Researcher: The target is a CRISPR-associated protein from Archaea, possibly a single domain of it: MKAYITMLGRSTWAMINAYYAVVMKKKYKPDEIYIFLEDTYQDKLPKAVRALEIISNTFGFSPKIEWRVIKEANFKEARREVEKLLRELKNKGAEIAIDITSGRKALVAGALVQGVPLKVDHVFYLALAEKDIQFANRPYMMIPLHAQKLEDFMEG

The starting minibinder is: LLEALKAILGPETAITVLAKFRSLFVQLLVALFGPDQGGKPLNKKDAEAIADDYLNNGDEEEIKRKAVDFYEVLKK

Modelled complex:
Amino acid sequence: MKAYITMLGRSTWAMINAYYAVVMKKKYKPDEIYIFLEDTYQDKLPKAVRALEIISNTFGFSPKIEWRVIKEANFKEARREVEKLLRELKNKGAEIAIDITSGRKALVAGALVQGVPLKVDHVFYLALAEKDIQFANRPYMMIPLHAQKLEDFMEG
Amino acid sequence: LLEALKAILGPETAITVLAKFRSLFVQLLVALFGPDQGGKPLNKKDAEAIADDYLNNGDEEEIKRKAVDFYEVLKK
């Protein structure tokens, strides 16, 4: 069973493009998706969920999509909620990916402090350099290939 | 673009792949660029215009590569 943990922050496109890149470049087709978000971004959640469904359905799979709302900038809550999820997923024997492309520092830090010691299988990051920020806020397919690089920090 | 894809994938596969690639493009634009983009609601017709402009007027070699990569994931 494959799990994909992602974060919804200020840019919904950043989260969606990272997911598209993970499916396309790594052929990682999750059975379960978990979205962590700070309460300030809840209004973005319906569009984010719909876009994840669109991408997944296009490639012939339908993940269970769940979410966890964390208070803004609350590192302790983020750490605790991510740990709880990671332990549940490890107990199921899941392959676990954490995507840190979209999310503020407290949420990202909370997730990594738990994810690395618990030996998650992947930590994905879709890089877009500051000089290429004019390409943001559009589908992955419209962004020049050289401007985006998908990293897995658990590889190599 | 379609003719370049036909040369790589064959005529039937190229048509199917391009249609699915375009469809994904349009659906994402509608889902995310919705009412807030460009000061007016983005409906399906506007999303199709944006997608078609990119597919017809964008960098053909990059778009061809992206479409082929898309096909490789579709077929597993």

Modeller: The structures are computed rather than measured, as is every judgement of whether a substitution strengthens binding, weakens it or leaves it alone.

Researcher: What does K66V+D69F, in the binder's fourth helix, do?

Modeller: It brings a large predicted loss, so the starting design remains our reference. There, binder K66 hydrogen-bonds to the backbone of target M141 and I143 and lies against M141 and L145, while binder D69 only grazes target M24. The variant cannot be placed reliably on the target, so its contacts are unknown, and neither substitution can be blamed alone.

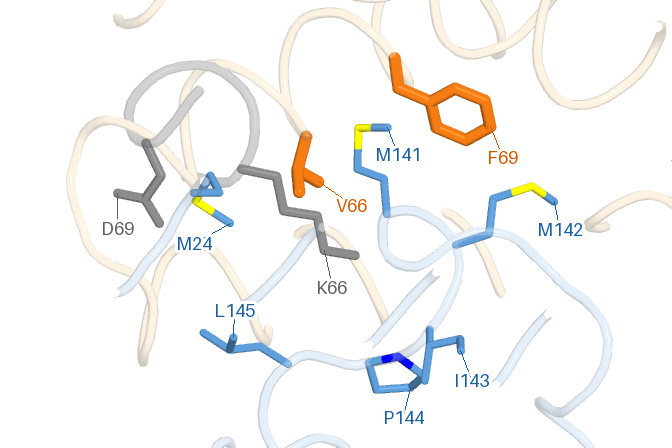
K66V+D69F, with old side chains in gray, new ones in orange, and target residues including M24, M141, I143 and L145 in blue. Throughout, dashed lines are the polar contacts of just the one model drawn; the description keeps to bonds found in a majority of the models.

Researcher: And L32E, in the second helix?

Modeller: That design ranks worse. The leucine sits among target T12, W13, I16, K47 and A51. Glutamate keeps W13 and I16 and hydrogen-bonds to T12, but gives up K47 and A51. The new bond probably cannot repay the cost of putting a charge in a largely nonpolar patch.

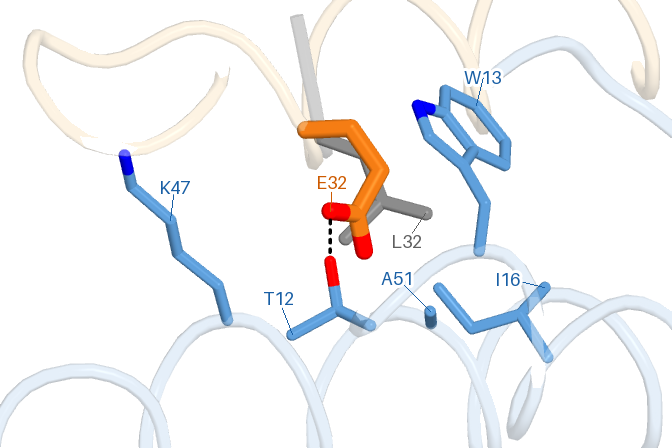
L32E beside target T12, W13, I16, K47 and A51.

Researcher: What about K76Q, at the binder's C-terminus?

Modeller: Computed binding goes up, and this becomes the reference. The lysine has no lasting contact with the target, whereas glutamine rests against target K27, as binder V73 now does too. A plausible reason is that removing a positive side chain lets the tail approach a target lysine without repulsion.

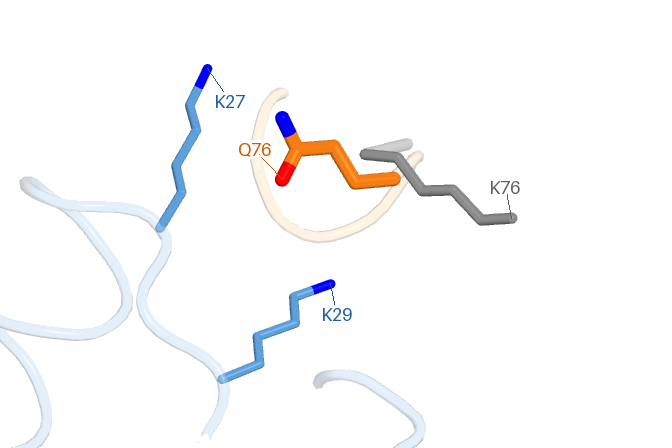
K76Q with target K27 and K29.

Researcher: How does K66M fare on its own?

Modeller: It is expected to be a weaker binder than the reference. Methionine preserves the packing against target M141 and L145, but has no amino group to donate hydrogen bonds to the backbone of M141 and I143. Those bonds seem to contribute something that methionine does not make up for here.

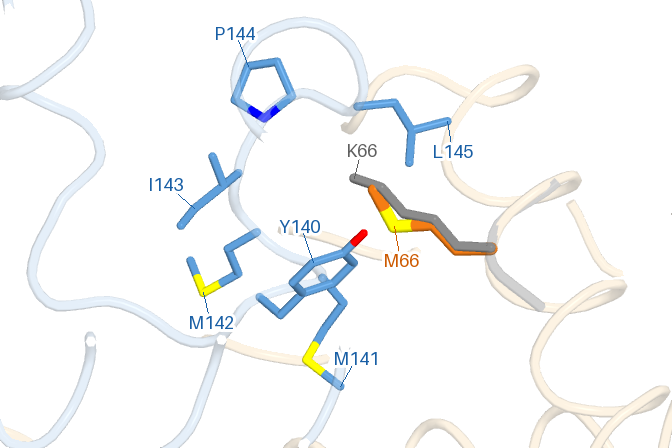
K66M alongside the target stretch from Y140 to L145.

Researcher: What happens with Q27Y+E62H, in the second and fourth helices?

Modeller: The design ranks far worse. Tyrosine touches target I54 just as glutamine does, while histidine nearly loses the contact that binder E62 makes with target L145. Binder L28 gains contact with target W13. These modest shifts do not explain so large a drop, or show which substitution causes it.

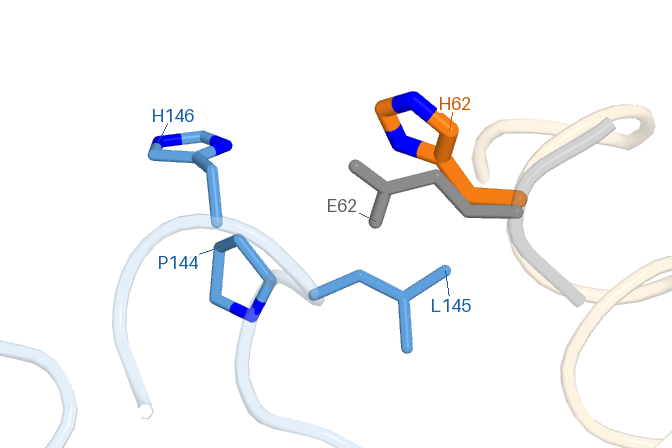
E62H near target P144, L145 and H146.

Researcher: And G34M, in the loop after the second helix?

Modeller: Predicted binding is about the same, and the reference keeps glycine. It only brushes target K47, and methionine finds no steady partner, so the added side chain appears to have little to offer the interface.

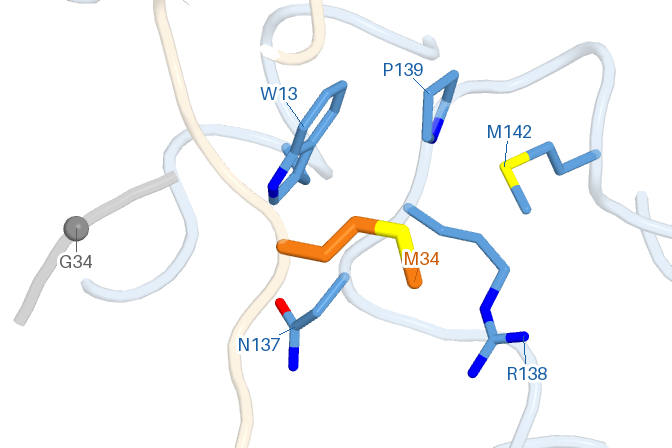
G34M, with the old binder laid onto the new pose, near target W13, N137, R138, P139 and M142.

Researcher: What does F25I do in the second helix?

Modeller: It gives a predicted gain and joins K76Q in the reference. Both side chains lie against target M141 and M142. The difference appears nearby, where binder L28 gains contacts with target W13 and P139. Perhaps exchanging the ring for a smaller hydrophobic group lets the helix settle more closely.

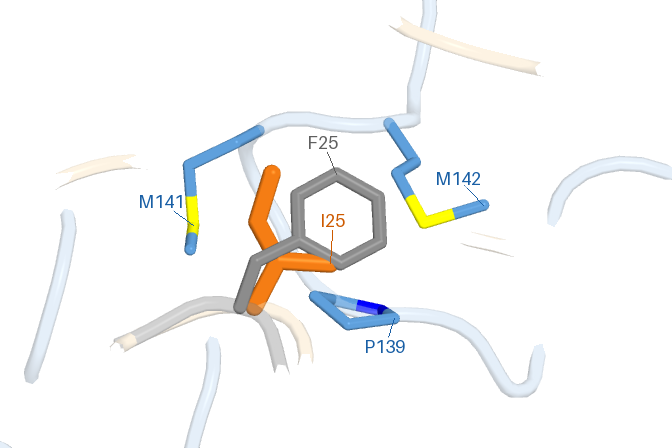
F25I against target P139, M141 and M142.

Researcher: How about L24M+A31Y, along the same helix?

Modeller: By the model, that design is less likely to bind. Methionine retains the leucine's contacts with target Y20, I55, T58 and M141 and adds F59. Tyrosine presses on target R50 and I54, which alanine hardly reaches. The added contacts do not account for the loss. Crowding is possible, but I cannot assign it to either substitution.

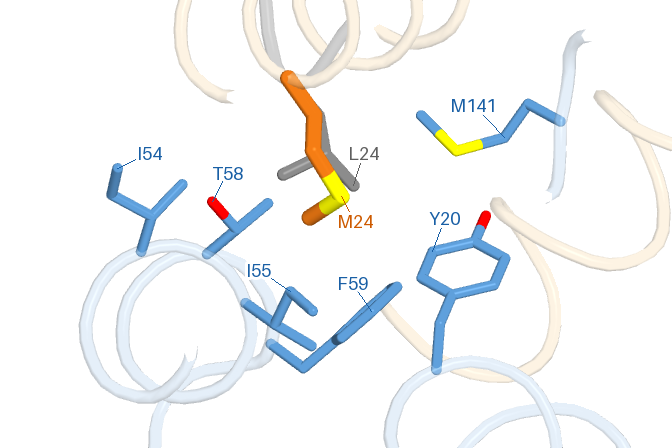
L24M among target Y20, I54, I55, T58, F59 and M141.

Researcher: Back at the C-terminus, what does Q76I do?

Modeller: It ranks level with the reference, so glutamine stays. Isoleucine meets target K27 as glutamine does. That a polar and a nonpolar residue serve equally well supports the idea that the earlier gain comes from removing the binder's lysine.

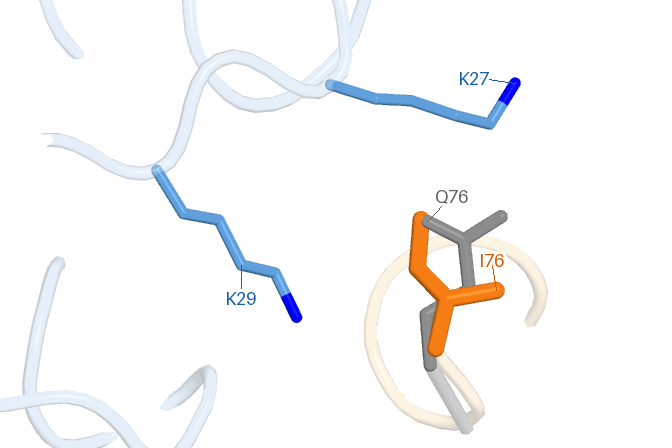
Q76I with target K27 and K29.

Researcher: And A31L by itself?

Modeller: Computed binding hardly moves, and alanine is retained. Leucine makes fuller contact with target K47 and R50 and reaches A51. Meanwhile, binder L28 loses target I54 and binder L32 loses target A51. The larger residue seems to gain its contacts at its neighbours' expense.

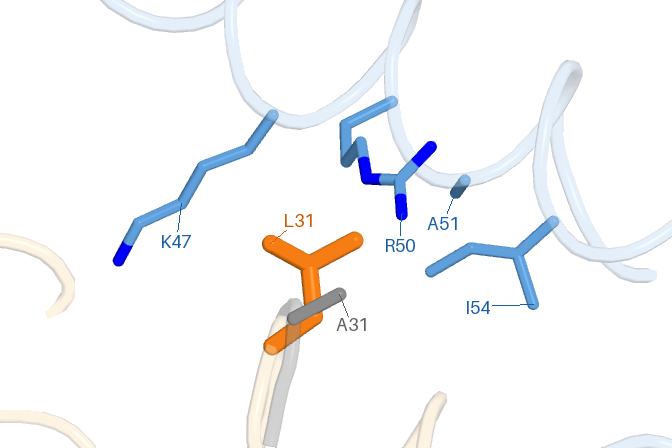
A31L facing target K47, R50, A51 and I54.

Researcher: What comes of L28Y+F70W, in the second and fourth helices?

Modeller: It is expected to be a much weaker binder. Tyrosine leaves target A51 and I54, reaches I16, Y20 and M141, and hydrogen-bonds to N17. Binder A31 picks up target A51, but binder L24 loses target I55. Tryptophan stays on target F59 and trades packing against T58 for a bond to its backbone. The bulkier rings may disturb a close nonpolar fit despite the new hydrogen bonds, though their effects cannot be separated.

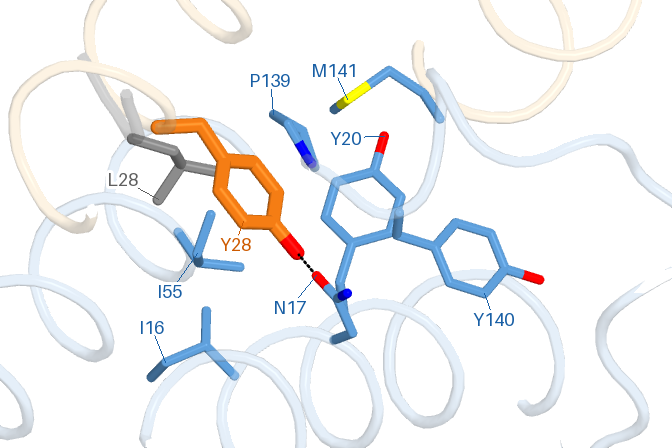
L28Y among target I16, N17, Y20, I55, P139 and M141.

Researcher: What about L32V+K66L?

Modeller: There is no clear predicted change, and the reference stands. Valine keeps target T12 and W13 and loses packing with I16, K47 and A51, though its backbone hydrogen-bonds to K47. Leucine at binder position 66 forfeits the lysine's hydrogen bonds but adds target Y140 to M141 and L145. Those bonds are therefore dispensable in this combination, perhaps because the new contacts compensate.

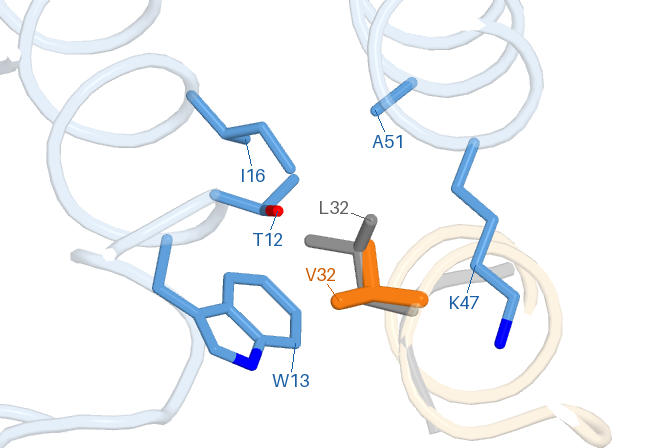
L32V beside target T12, W13, I16, K47 and A51.

Researcher: And L29K+K66H, again in the second and fourth helices?

Modeller: This design also ranks about the same, so neither substitution is kept. Lysine lies against target P139 as binder L29 does, presumably using its hydrocarbon stem. Histidine retains the bond to the backbone of target I143 and touches Y140, M141 and L145, while binder E62 loses target L145. Contact with Y140 may again offset lost hydrogen bonding, though the pairing leaves that uncertain.

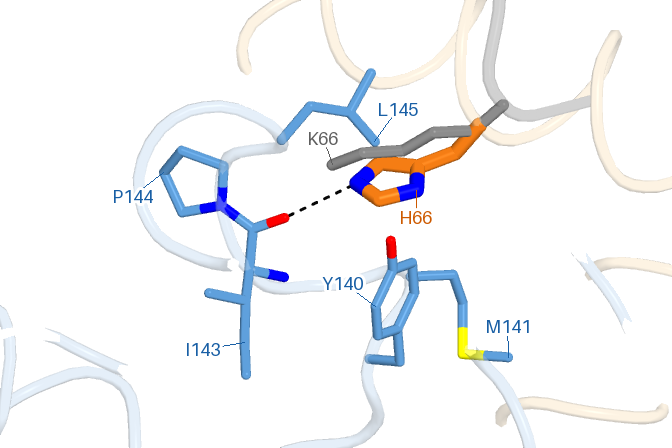
K66H with target Y140, M141, I143, P144 and L145.

Researcher: How does F33S+A67I do, in the loop after the second helix and in the fourth helix?

Modeller: It is more likely to bind, by the model, and both substitutions enter the reference. Binder F33 leans on target W13, whereas serine hydrogen-bonds through its backbone to target K47. Further along, the backbone of binder D36 bonds to target K44, and binder Q37 bonds to target T12. Binder F70 also gains target M24. Neither alanine nor isoleucine at position 67 has a steady target contact. A rearranged loop could explain the gain, but isoleucine might help indirectly, so the credit belongs to the pair.

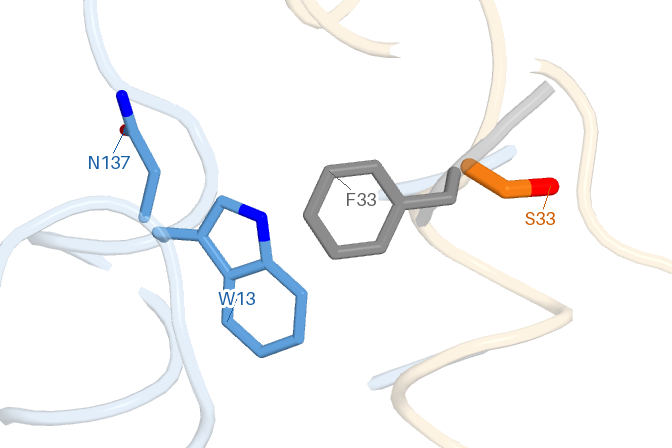
F33S near target W13 and N137.

Researcher: What does A31V do in that background?

Modeller: Computed binding holds steady, so alanine stays. Valine sits against target K47, R50 and I54, which alanine only skims, and binder Q37 adds contacts with target R10, S11 and T12. However, binder L28 loses target W13 and I54. As with leucine here, gains and losses appear to cancel.

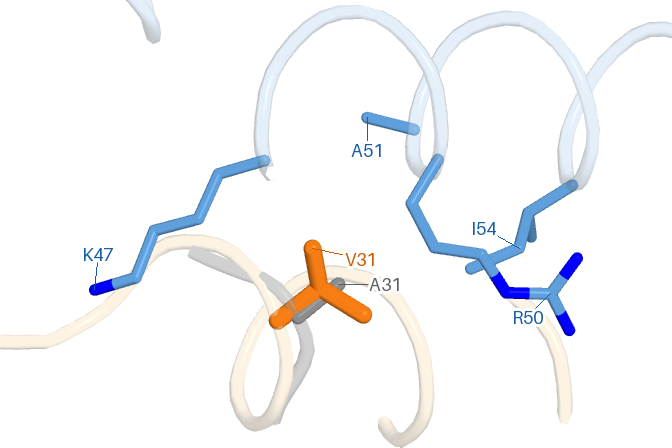
A31V facing target K47, R50, A51 and I54.

Researcher: And D69E, in the fourth helix?

Modeller: The ranking is essentially unchanged, and the reference keeps aspartate. The longer glutamate turns a glancing contact with target M24 into packing against M24 and K25, with a salt bridge to K25. Such a bridge may earn little because both charges already interact well with water.

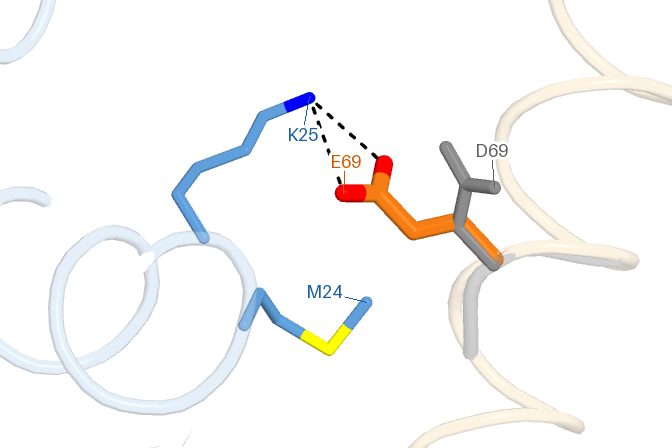
D69E with target M24 and K25.

Researcher: What about Q76E?

Modeller: It is expected to bind about as well as the reference, and is not carried forward. Glutamate keeps the contact with target K27 and adds a salt bridge to it, while the backbone of binder V73 bonds to target K29. With glutamine, isoleucine and glutamate all comparable, avoiding a positive charge seems to matter more than supplying a negative one.

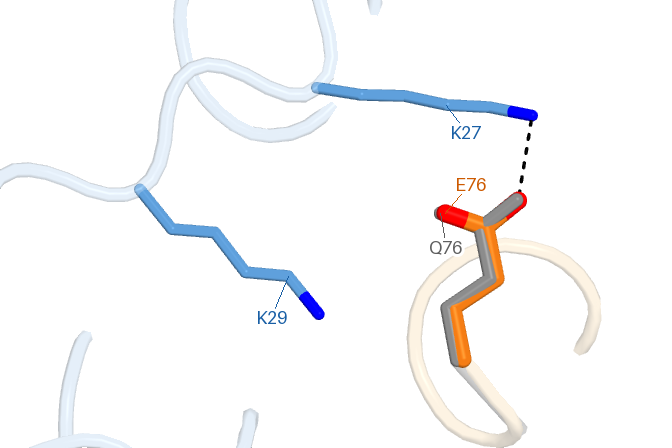
Q76E with target K27 and K29.

Researcher: And L24I, in the second helix?

Modeller: Neither a gain nor a loss is predicted, so leucine remains. Isoleucine drops target I54 but holds Y20, I55, T58 and M141. The patch apparently tolerates different branching in a hydrophobic side chain of the same size.

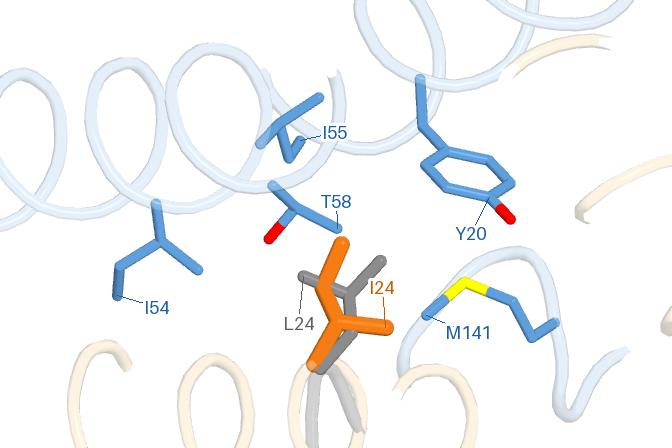
L24I among target Y20, I54, I55, T58 and M141.

Researcher: Which design ranks best overall?

Modeller: The one carrying F25I+F33S+A67I+K76Q. It ranks far better than the start, and its interface is predicted with confidence. Its sequence is: LLEALKAILGPETAITVLAKFRSLIVQLLVALSGPDQGGKPLNKKDAEAIADDYLNNGDEEEIKRKIVDFYEVLKQ

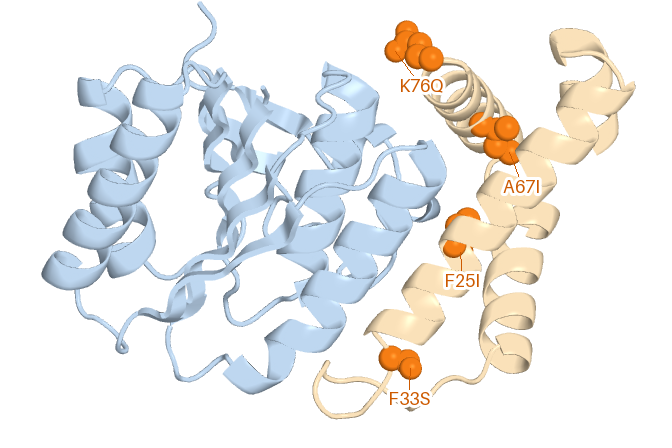
The whole final complex, with the target in pale blue, the binder in pale orange and the side chains that differ from the start as orange spheres.

Researcher: What does this target want from a binder?

Modeller: The predictions favor a hydrophobic face on the second helix, built mainly from medium-sized aliphatic side chains. Binder L24, I25, L28 and L32 cover a target surface that includes W13, I16, Y20, I54, I55, M141 and M142, flanked by binder F21 and L29. From the fourth helix, binder F70, V73 and L74 cover target M24, T58 and F59.

Polar contacts surround that core. Binder Y54 and K66 hydrogen-bond to the target backbone around M141, and binder E62 to that of L145. Lysine is preferred to methionine at position 66, although leucine and histidine are tolerated in their paired designs. The favored binder loop uses S33, D36 and Q37 to bond with target K47, K44 and T12, partly through its backbone. Position 76, near target K27, does best with a neutral or negative side chain.

The predictions argue against glutamate at binder position 32 and lysine at 76. They also disfavor K66V+D69F, Q27Y+E62H, L24M+A31Y and L28Y+F70W, all of which add aromatic bulk, though none isolates it as the cause. Extra packing at position 31 and salt bridges from 69 or 76 bring no clear predicted benefit, so a new contact is best weighed against the water or neighbouring contacts it displaces.